# A nanobody against an acidic site on a PqqD family protein

The site on this HPr-rel-A system PqqD family protein, from Sphingomonadales bacterium EhC05, posed a problem of mixed chemistry: hydrophobic side chains lay among aspartates and glutamates. A binder had to cover the greasy surface without stranding carboxylates away from water or a polar partner. Every structure and effect described here was computed, not measured.

Target sequence: MHEKYRLASSDALIHHDLDSMSLIFDRRSGITHMIADPVTAIIEVMGDAAASVAAIAEMLSSHFDVEQEVDVAEIVLARLEELRDLGLVQREGDG

Starting nanobody: QVQLVETGGGLVQAGGSLRLSCAASGSTSTLIAYGWFRQAPGKEREFVATIPTITRKTYYADSVKGRFTISRDNGKNMVYLQMHSLKPEDTAIYYCAATNSGNFISVEGYPYWGQGTQVTVSS

Predicted complex (target, then binder):
Amino acid sequence: MHEKYRLASSDALIHHDLDSMSLIFDRRSGITHMIADPVTAIIEVMGDAAASVAAIAEMLSSHFDVEQEVDVAEIVLARLEELRDLGLVQREGDG
Amino acid sequence: QVQLVETGGGLVQAGGSLRLSCAASGSTSTLIAYGWFRQAPGKEREFVATIPTITRKTYYADSVKGRFTISRDNGKNMVYLQMHSLKPEDTAIYYCAATNSGNFISVEGYPYWGQGTQVTVSS
Repeated sequence: MHEKYRLASSDALIHHDLDSMSLIFDRRSGITHMIADPVTAIIEVMGDAAASVAAIAEMLSSHFDVEQEVDVAEIVLARLEELRDLGLVQREGDG
Repeated sequence: QVQLVETGGGLVQAGGSLRLSCAASGSTSTLIAYGWFRQAPGKEREFVATIPTITRKTYYADSVKGRFTISRDNGKNMVYLQMHSLKPEDTAIYYCAATNSGNFISVEGYPYWGQGTQVTVSS
């Protein structure tokens, strides 16, 4: 996976943290999305930058000292594609 | 497929301590959280504690905060629930569960379950 992903415009999304999860209100659609770990961590490490699955997985593994048994890249890919389907993330080359 | 096997249940006096263990095997590399749930007689299964695999930021039901601790043993695919200050109302079958989806504080978010282990707290 070499394509880069980025969050949809930060002006369009309003974040609100709860105890075990976070809410993202998408001003464009009027839909509120409930997200939890590891999606919250993925969004945090991406910030406003575009990053590949491999880069995000490395940042998560380093930041949280993730165990070797966890396939972080596969988890990240699955979550990013779910977010892309919701319109919350764009993949480079989305046309 | 994921298999989960709980051990460590038993009879304990109120105020006592108990440690539950859960061994996970199978296709575990993409799991995003492990959880403990419990079911008392005549009640629905309820959330107790969860530990996400990436962040390890634990979450607890209000009824057990400060008394129970969920943890994982690196490299062994073991999940633990350390229980202290046990009360008769903690009496239940305790289940280990695992998920690869984002809803890890509710029963509906977990496709994989162990057989359960009985915890009985005498007054």

Numbering runs sequentially along each chain, not by an antibody scheme. All mutations were in the nanobody, and each mutant was built from and compared with the reference, the best design up to that point. Initially, CDR1 lay against target Asp71, Glu74 and Ile75, CDR2 against target Asp37, Pro38 and Phe64, and CDR3 against target Met21, Ala36 and Asp37.

## Thr55 to Ile and Arg56 to Leu

These CDR2 mutations were predicted to destabilize the complex severely. Thr55 had hydrogen-bonded to target Asp37, and Arg56 to the target backbone at Phe64 and Asp65. Neither replacement side chain can donate a hydrogen bond, a plausible cause, although the mutant could not be placed reliably.

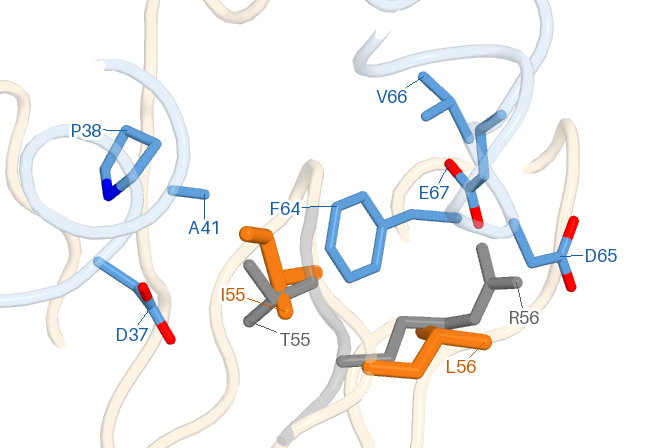
Thr55 to Ile and Arg56 to Leu near target Asp37, Phe64 and Asp65, with old side chains gray, new ones orange and target residues blue. The close-ups each come from a single predicted structure, whose polar contacts are dashed; the text follows the consensus of the predictions, so the two can differ.

## Thr30 to Gln and Arg56 to Leu

This mutant was far less likely to bind, by the model. In CDR1, Gln30 rested against target Glu74 as threonine had, but Leu56 found no lasting partner. Framework Gly75 also lost its backbone hydrogen bond to target Glu69. Leucine, common to both mutants so far, was the likelier culprit.

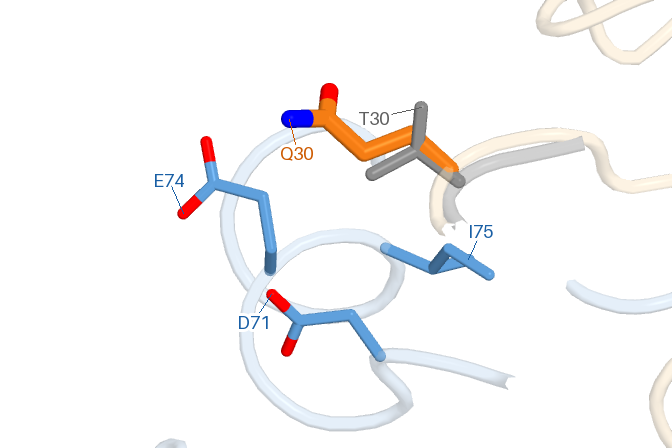
Thr30 to Gln beside target Asp71, Glu74 and Ile75.

## Thr30 to Val and Arg56 to Lys

Together these were predicted to stabilize the complex, and the mutant became the reference. Lys56 kept arginine's hydrogen bonds to the target backbone and added a salt bridge with target Glu67, suggesting that this acidic loop suited a cationic donor. Val30 still touched target Glu74, and its share was unresolved. The bond from nanobody Gly75 disappeared here too, so it seemed dispensable.

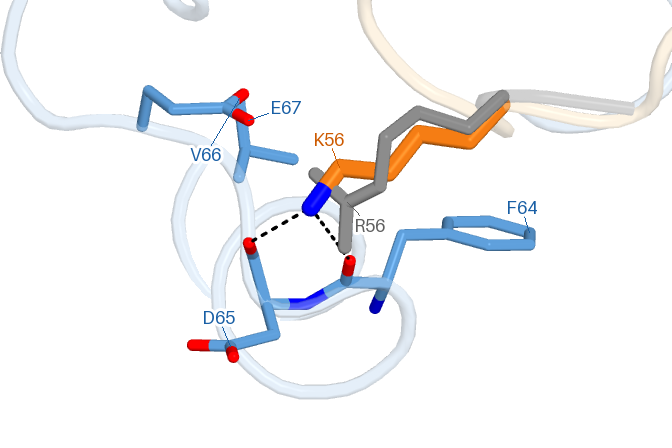
Arg56 to Lys beside target Phe64, Asp65 and Glu67.

## Lys57 to Arg and Gly102 to Asp

The predicted stability was essentially unchanged, and the reference stayed. Lys57 in CDR2 had only grazed the target, whereas arginine formed salt bridges with target Asp37 and Glu44 and leaned on Phe64. In CDR3, Asp102 put a negative charge near target Glu82, where glycine had been unengaged. Attraction and repulsion may have cancelled.

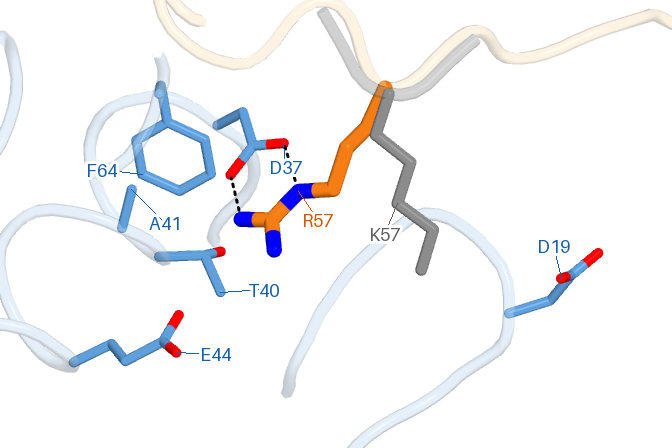
Lys57 to Arg among target Asp37, Glu44 and Phe64.

## Val30 to Thr and Pro52 to Val

By the model, this pair made binding less likely. Position 30 kept its contact with target Glu74, and position 52, in CDR2, with target Asp37. Nanobody Ile54 gained target Val72, but Lys56 lost its salt bridge, hinting that the loop had shifted without proline's constraint.

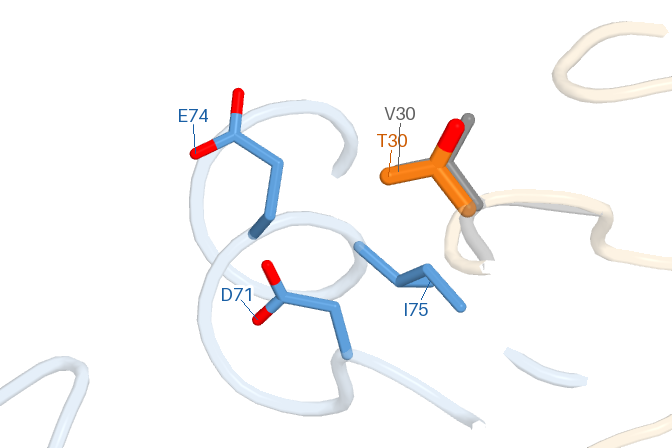
Val30 to Thr near target Glu74 and Ile75.

## Thr55 to Ile and Phe104 to Gly

A large destabilization was predicted. Ile55 met target Asp37, Ala41 and Phe64 but could not replace threonine's hydrogen bond, while Gly104 in CDR3 gave up the ring's contact with Asp37. Nanobody Pro52 also left that aspartate, and Lys56 released the target backbone. Stripping partners from one carboxylate probably unsettled all of CDR2.

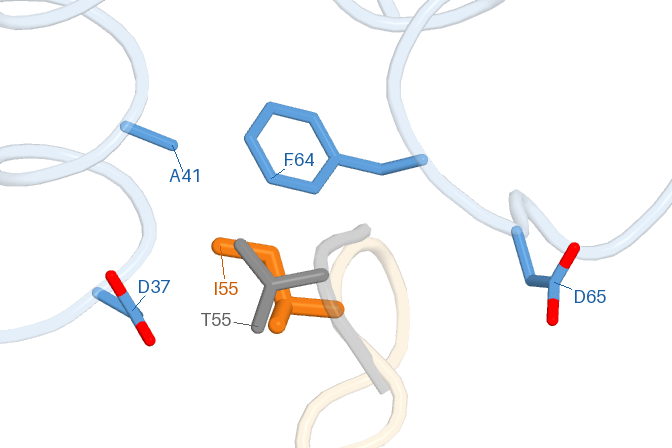
Thr55 to Ile against target Asp37, Ala41 and Phe64.

## Ser29 to Glu and Thr53 to Leu

The model made this mutant much less likely to bind. Glu29 in CDR1 preserved the main-chain hydrogen bond with target Asp71, but laid another acid against it. Leu53 in CDR2, like threonine, hardly reached the target. Nanobody Ile54 gained target Val66, while Lys56 lost its bonds to target Phe64 and Glu67. Repulsion or a displaced loop could have been responsible.

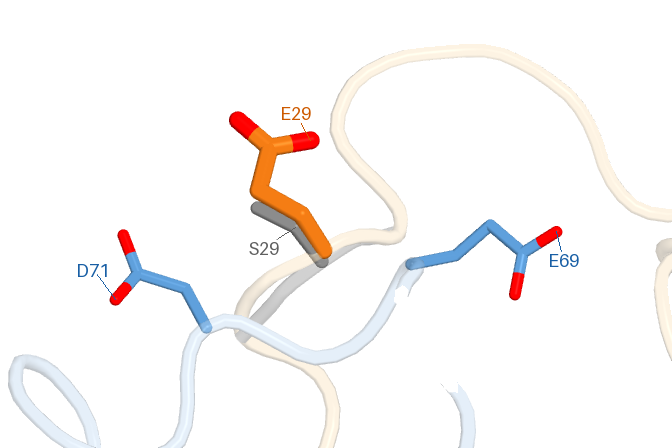
Ser29 to Glu beside target Glu69 and Asp71.

## Thr53 to Ile, Ile54 to Val and Ser101 to Arg

These mutations were predicted to destabilize the complex. Ile53 reached target Val70, but shortening Ile54 traded target Leu60 and Ile75 for Phe64, keeping Pro38. In CDR3, Ser101 had skimmed target Arg79, and Arg101 found no stable partner. Nanobody Lys56 lost its salt bridge. Poorer filling of the hydrophobic patch was one possible cause.

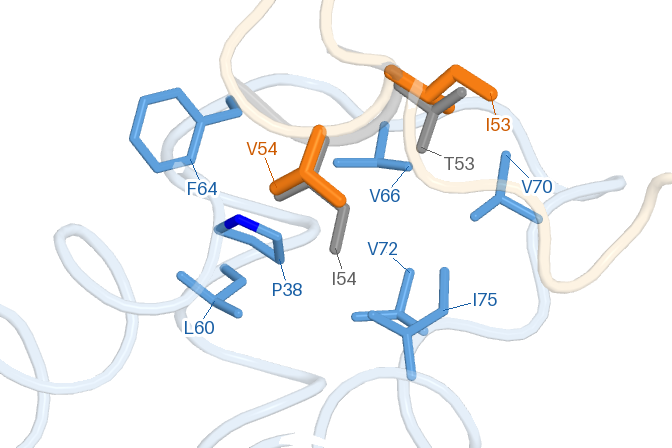
Ile54 to Val and Thr53 to Ile near target Pro38, Leu60, Val70 and Ile75.

## Ile32 to Gly and Ile54 to Phe

Binding became far less likely, by the model. Gly32 in CDR1 lost target Pro38 and nearly lost Ile75, while Phe54 extended isoleucine's contacts to target Phe64, Val66 and Val72. CDR3 gained hydrogen bonds to target Arg79 and Glu82, but nanobody Pro52 and Thr55 lost their packing and hydrogen bond, respectively, with target Asp37, and Lys56 its bond to target Phe64. The ring may have pried CDR2 away.

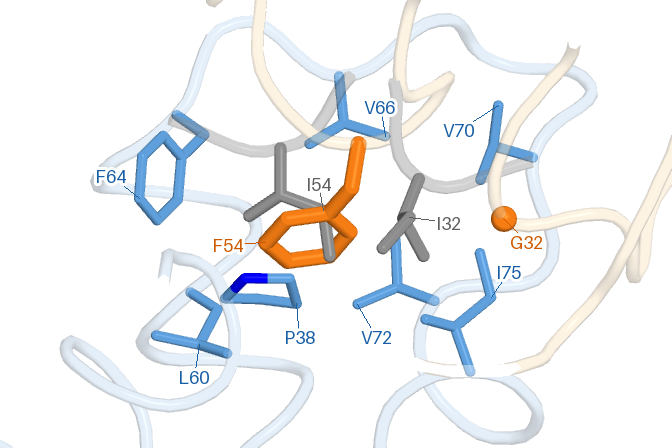
Ile54 to Phe and Ile32 to Gly around target Pro38, Phe64, Val66 and Ile75.

## Val30 to Thr and Lys57 to Arg

This mutant was about as likely to bind as the reference, by the model, and was not kept. Thr30 still met target Glu74, and Arg57 again bridged target Asp37 and Glu44. Either both mutations mattered little, or the new salt bridges offset a cost of losing valine.

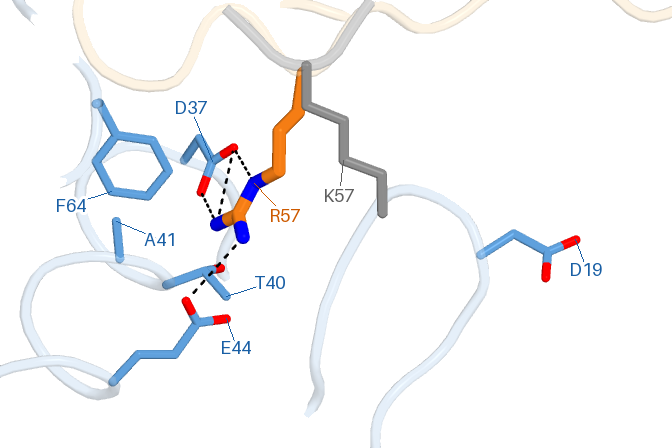
Lys57 to Arg near target Asp37, Glu44 and Phe64.

## Ser29 to Thr, Val30 to Ala and Ile54 to Leu

Though conservative, this set was predicted to destabilize the complex greatly. The original residues had met target Asp71, Glu74 and the hydrophobic patch, respectively. No trustworthy binding geometry emerged, so contacts could not explain the loss.

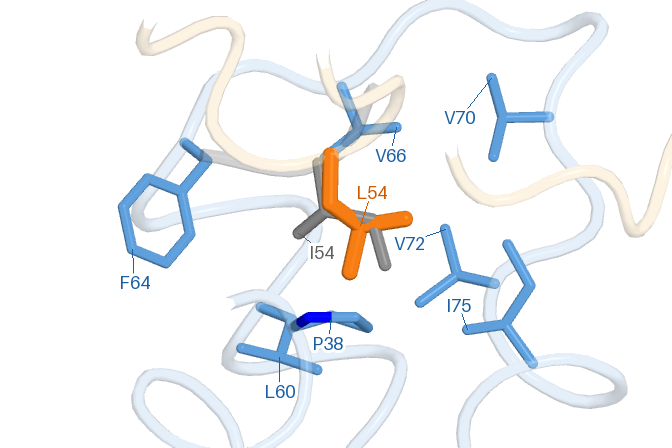
Ile54 to Leu near target Pro38, Leu60 and Ile75.

## Pro52 to Val and Phe104 to Leu

The predicted effect was neutral, leaving the reference in place. Val52 maintained proline's contact with target Asp37, which Leu104 merely brushed. Nanobody Ile54 exchanged target Pro38 for Val72, and Lys56 lost its salt bridge. Apparently neither that bridge nor the aromatic ring was essential.

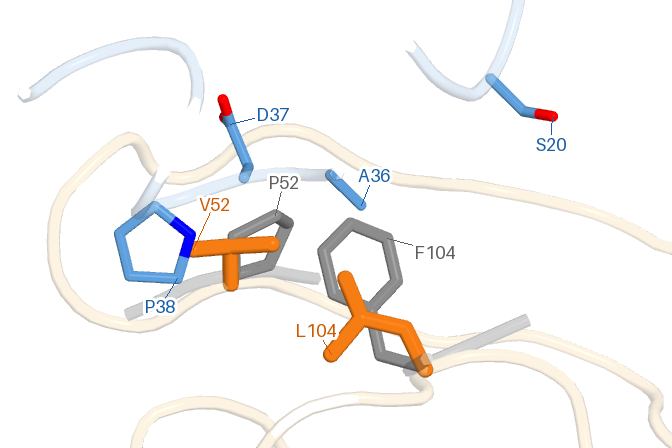
Phe104 to Leu and Pro52 to Val beside target Ala36, Asp37 and Pro38.

## Ile32 to Trp and Ile54 to Phe

This mutant was far less likely to bind, by the model, which found no dependable placement for it. Both isoleucines had rested on target Pro38 and Ile75, and two aromatics were probably too bulky for that shared surface.

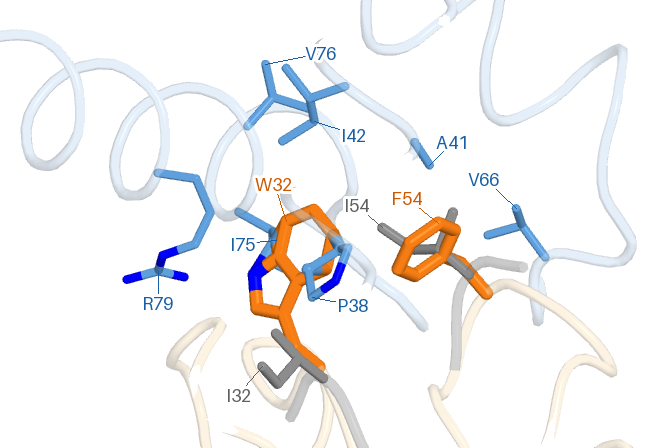
Ile54 to Phe and Ile32 to Trp near target Pro38, Val66 and Ile75.

## Asn100 to Leu and Phe104 to Leu

These CDR3 mutations were predicted to stabilize the complex and gave the new reference. Leu100 retained asparagine's hydrogen bond to target Arg79, since it came from the nanobody's main chain. Leu104 touched target Asp37 more lightly than phenylalanine had. The contacts did not explain the gain.

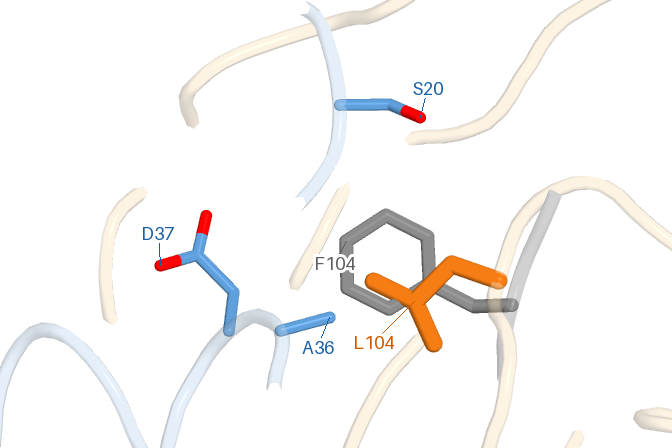
Phe104 to Leu near target Ser20, Ala36 and Asp37.

## Ser29 to Gln and Ile54 to Thr

The prediction was a steep loss of stability. Ser29 had bonded through its main chain to target Asp71, and Ile54 had covered target Pro38 and Ile75. A small polar threonine would suit that greasy surface poorly, but the mutant's position was too uncertain to confirm this.

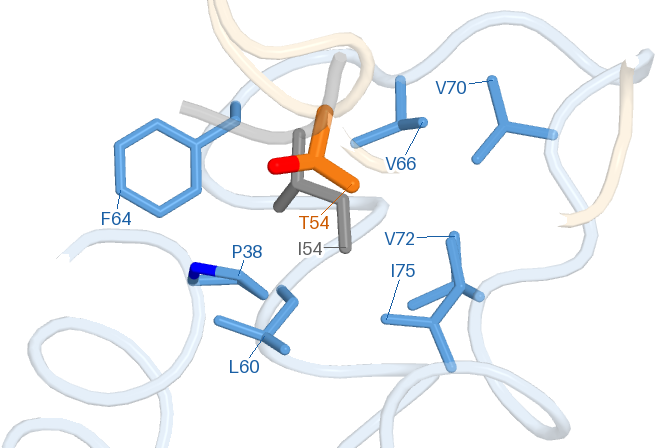
Ile54 to Thr, overlaid on the reference pose, near target Pro38, Leu60 and Ile75.

## Ile32 to Val, Lys57 to Arg and Gly102 to Asp

This mutant was more likely to bind, by the model, and became the reference. Val32 kept target Pro38 but let go of Ile75, and Arg57 again engaged target Asp37, Glu44 and Phe64. Asp102, though still near target Glu82, now hydrogen-bonded to the target backbone at Ala36 and nestled against Ala36 and Val39.

Nanobody Leu104 gained target Ala36 and framework Asn74 gained target Glu67, while nanobody Ile54, Lys56 and Leu100 lost their links to target Pro38, Phe64 and Arg79, respectively. Arg57 with Asp102 had been neutral earlier, so the smaller Val32 or the two CDR3 leucines may have let that loop settle differently.

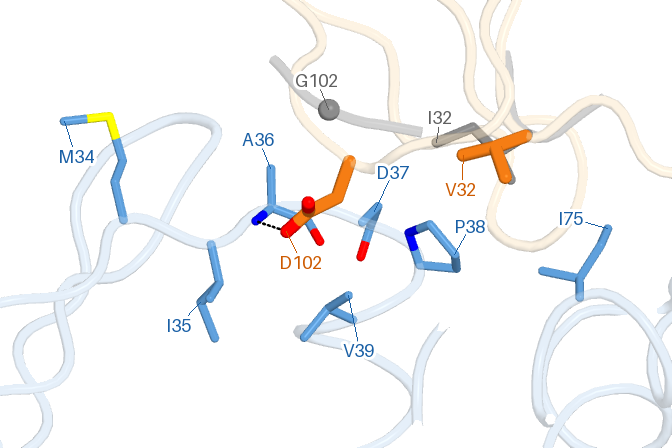
Gly102 to Asp and Ile32 to Val near target Ala36, Pro38, Val39 and Ile75.

## What the predictions favored at this site

That last mutant was the best overall, with a confidently modelled interface and a far greater predicted likelihood of binding than the start. It carried Val30, Val32, Lys56, Arg57, Leu100, Asp102 and Leu104.

Final nanobody: QVQLVETGGGLVQAGGSLRLSCAASGSTSVLVAYGWFRQAPGKEREFVATIPTITKRTYYADSVKGRFTISRDNGKNMVYLQMHSLKPEDTAIYYCAATLSDNLISVEGYPYWGQGTQVTVSS

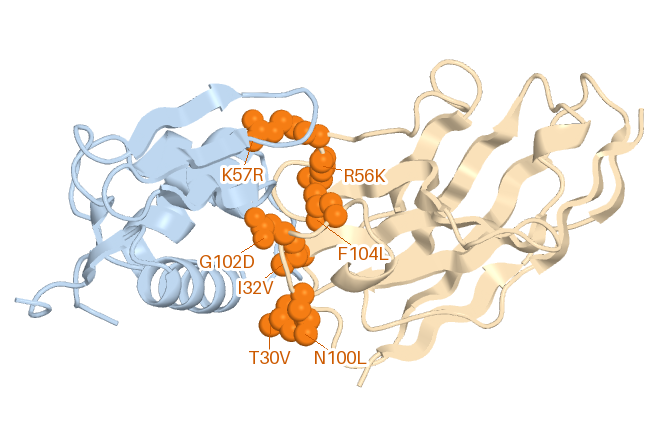
The final complex, with the target pale blue, the nanobody pale orange and side chains that differ from the start as orange spheres.

Because mutations always came in groups, these preferences remain inferences. The predictions favored a CDR2 offering polar partners to the target: a hydroxyl at position 55 for target Asp37, a cationic donor at 56 for the target backbone around Asp65, and, in the final setting, arginine at 57 for target Asp37 and Glu44.

Target Pro38 and Ile75 suited medium, branched hydrophobes, with valine or isoleucine at nanobody position 32 and isoleucine at 54. Ser29 and Val30 served along target Asp71 and Glu74. CDR3 accepted leucines at 100 and 104, and an aspartate at 102 did best when it had a backbone partner.

The predictions argued against hydrophobes at nanobody positions 55 and 56, glycine at 32 or 104, and aromatics over the hydrophobic patch. Every mutant that altered Ser29, Thr53 or Ile54 also fared worse, and extra contacts alone did not ensure a better predicted complex.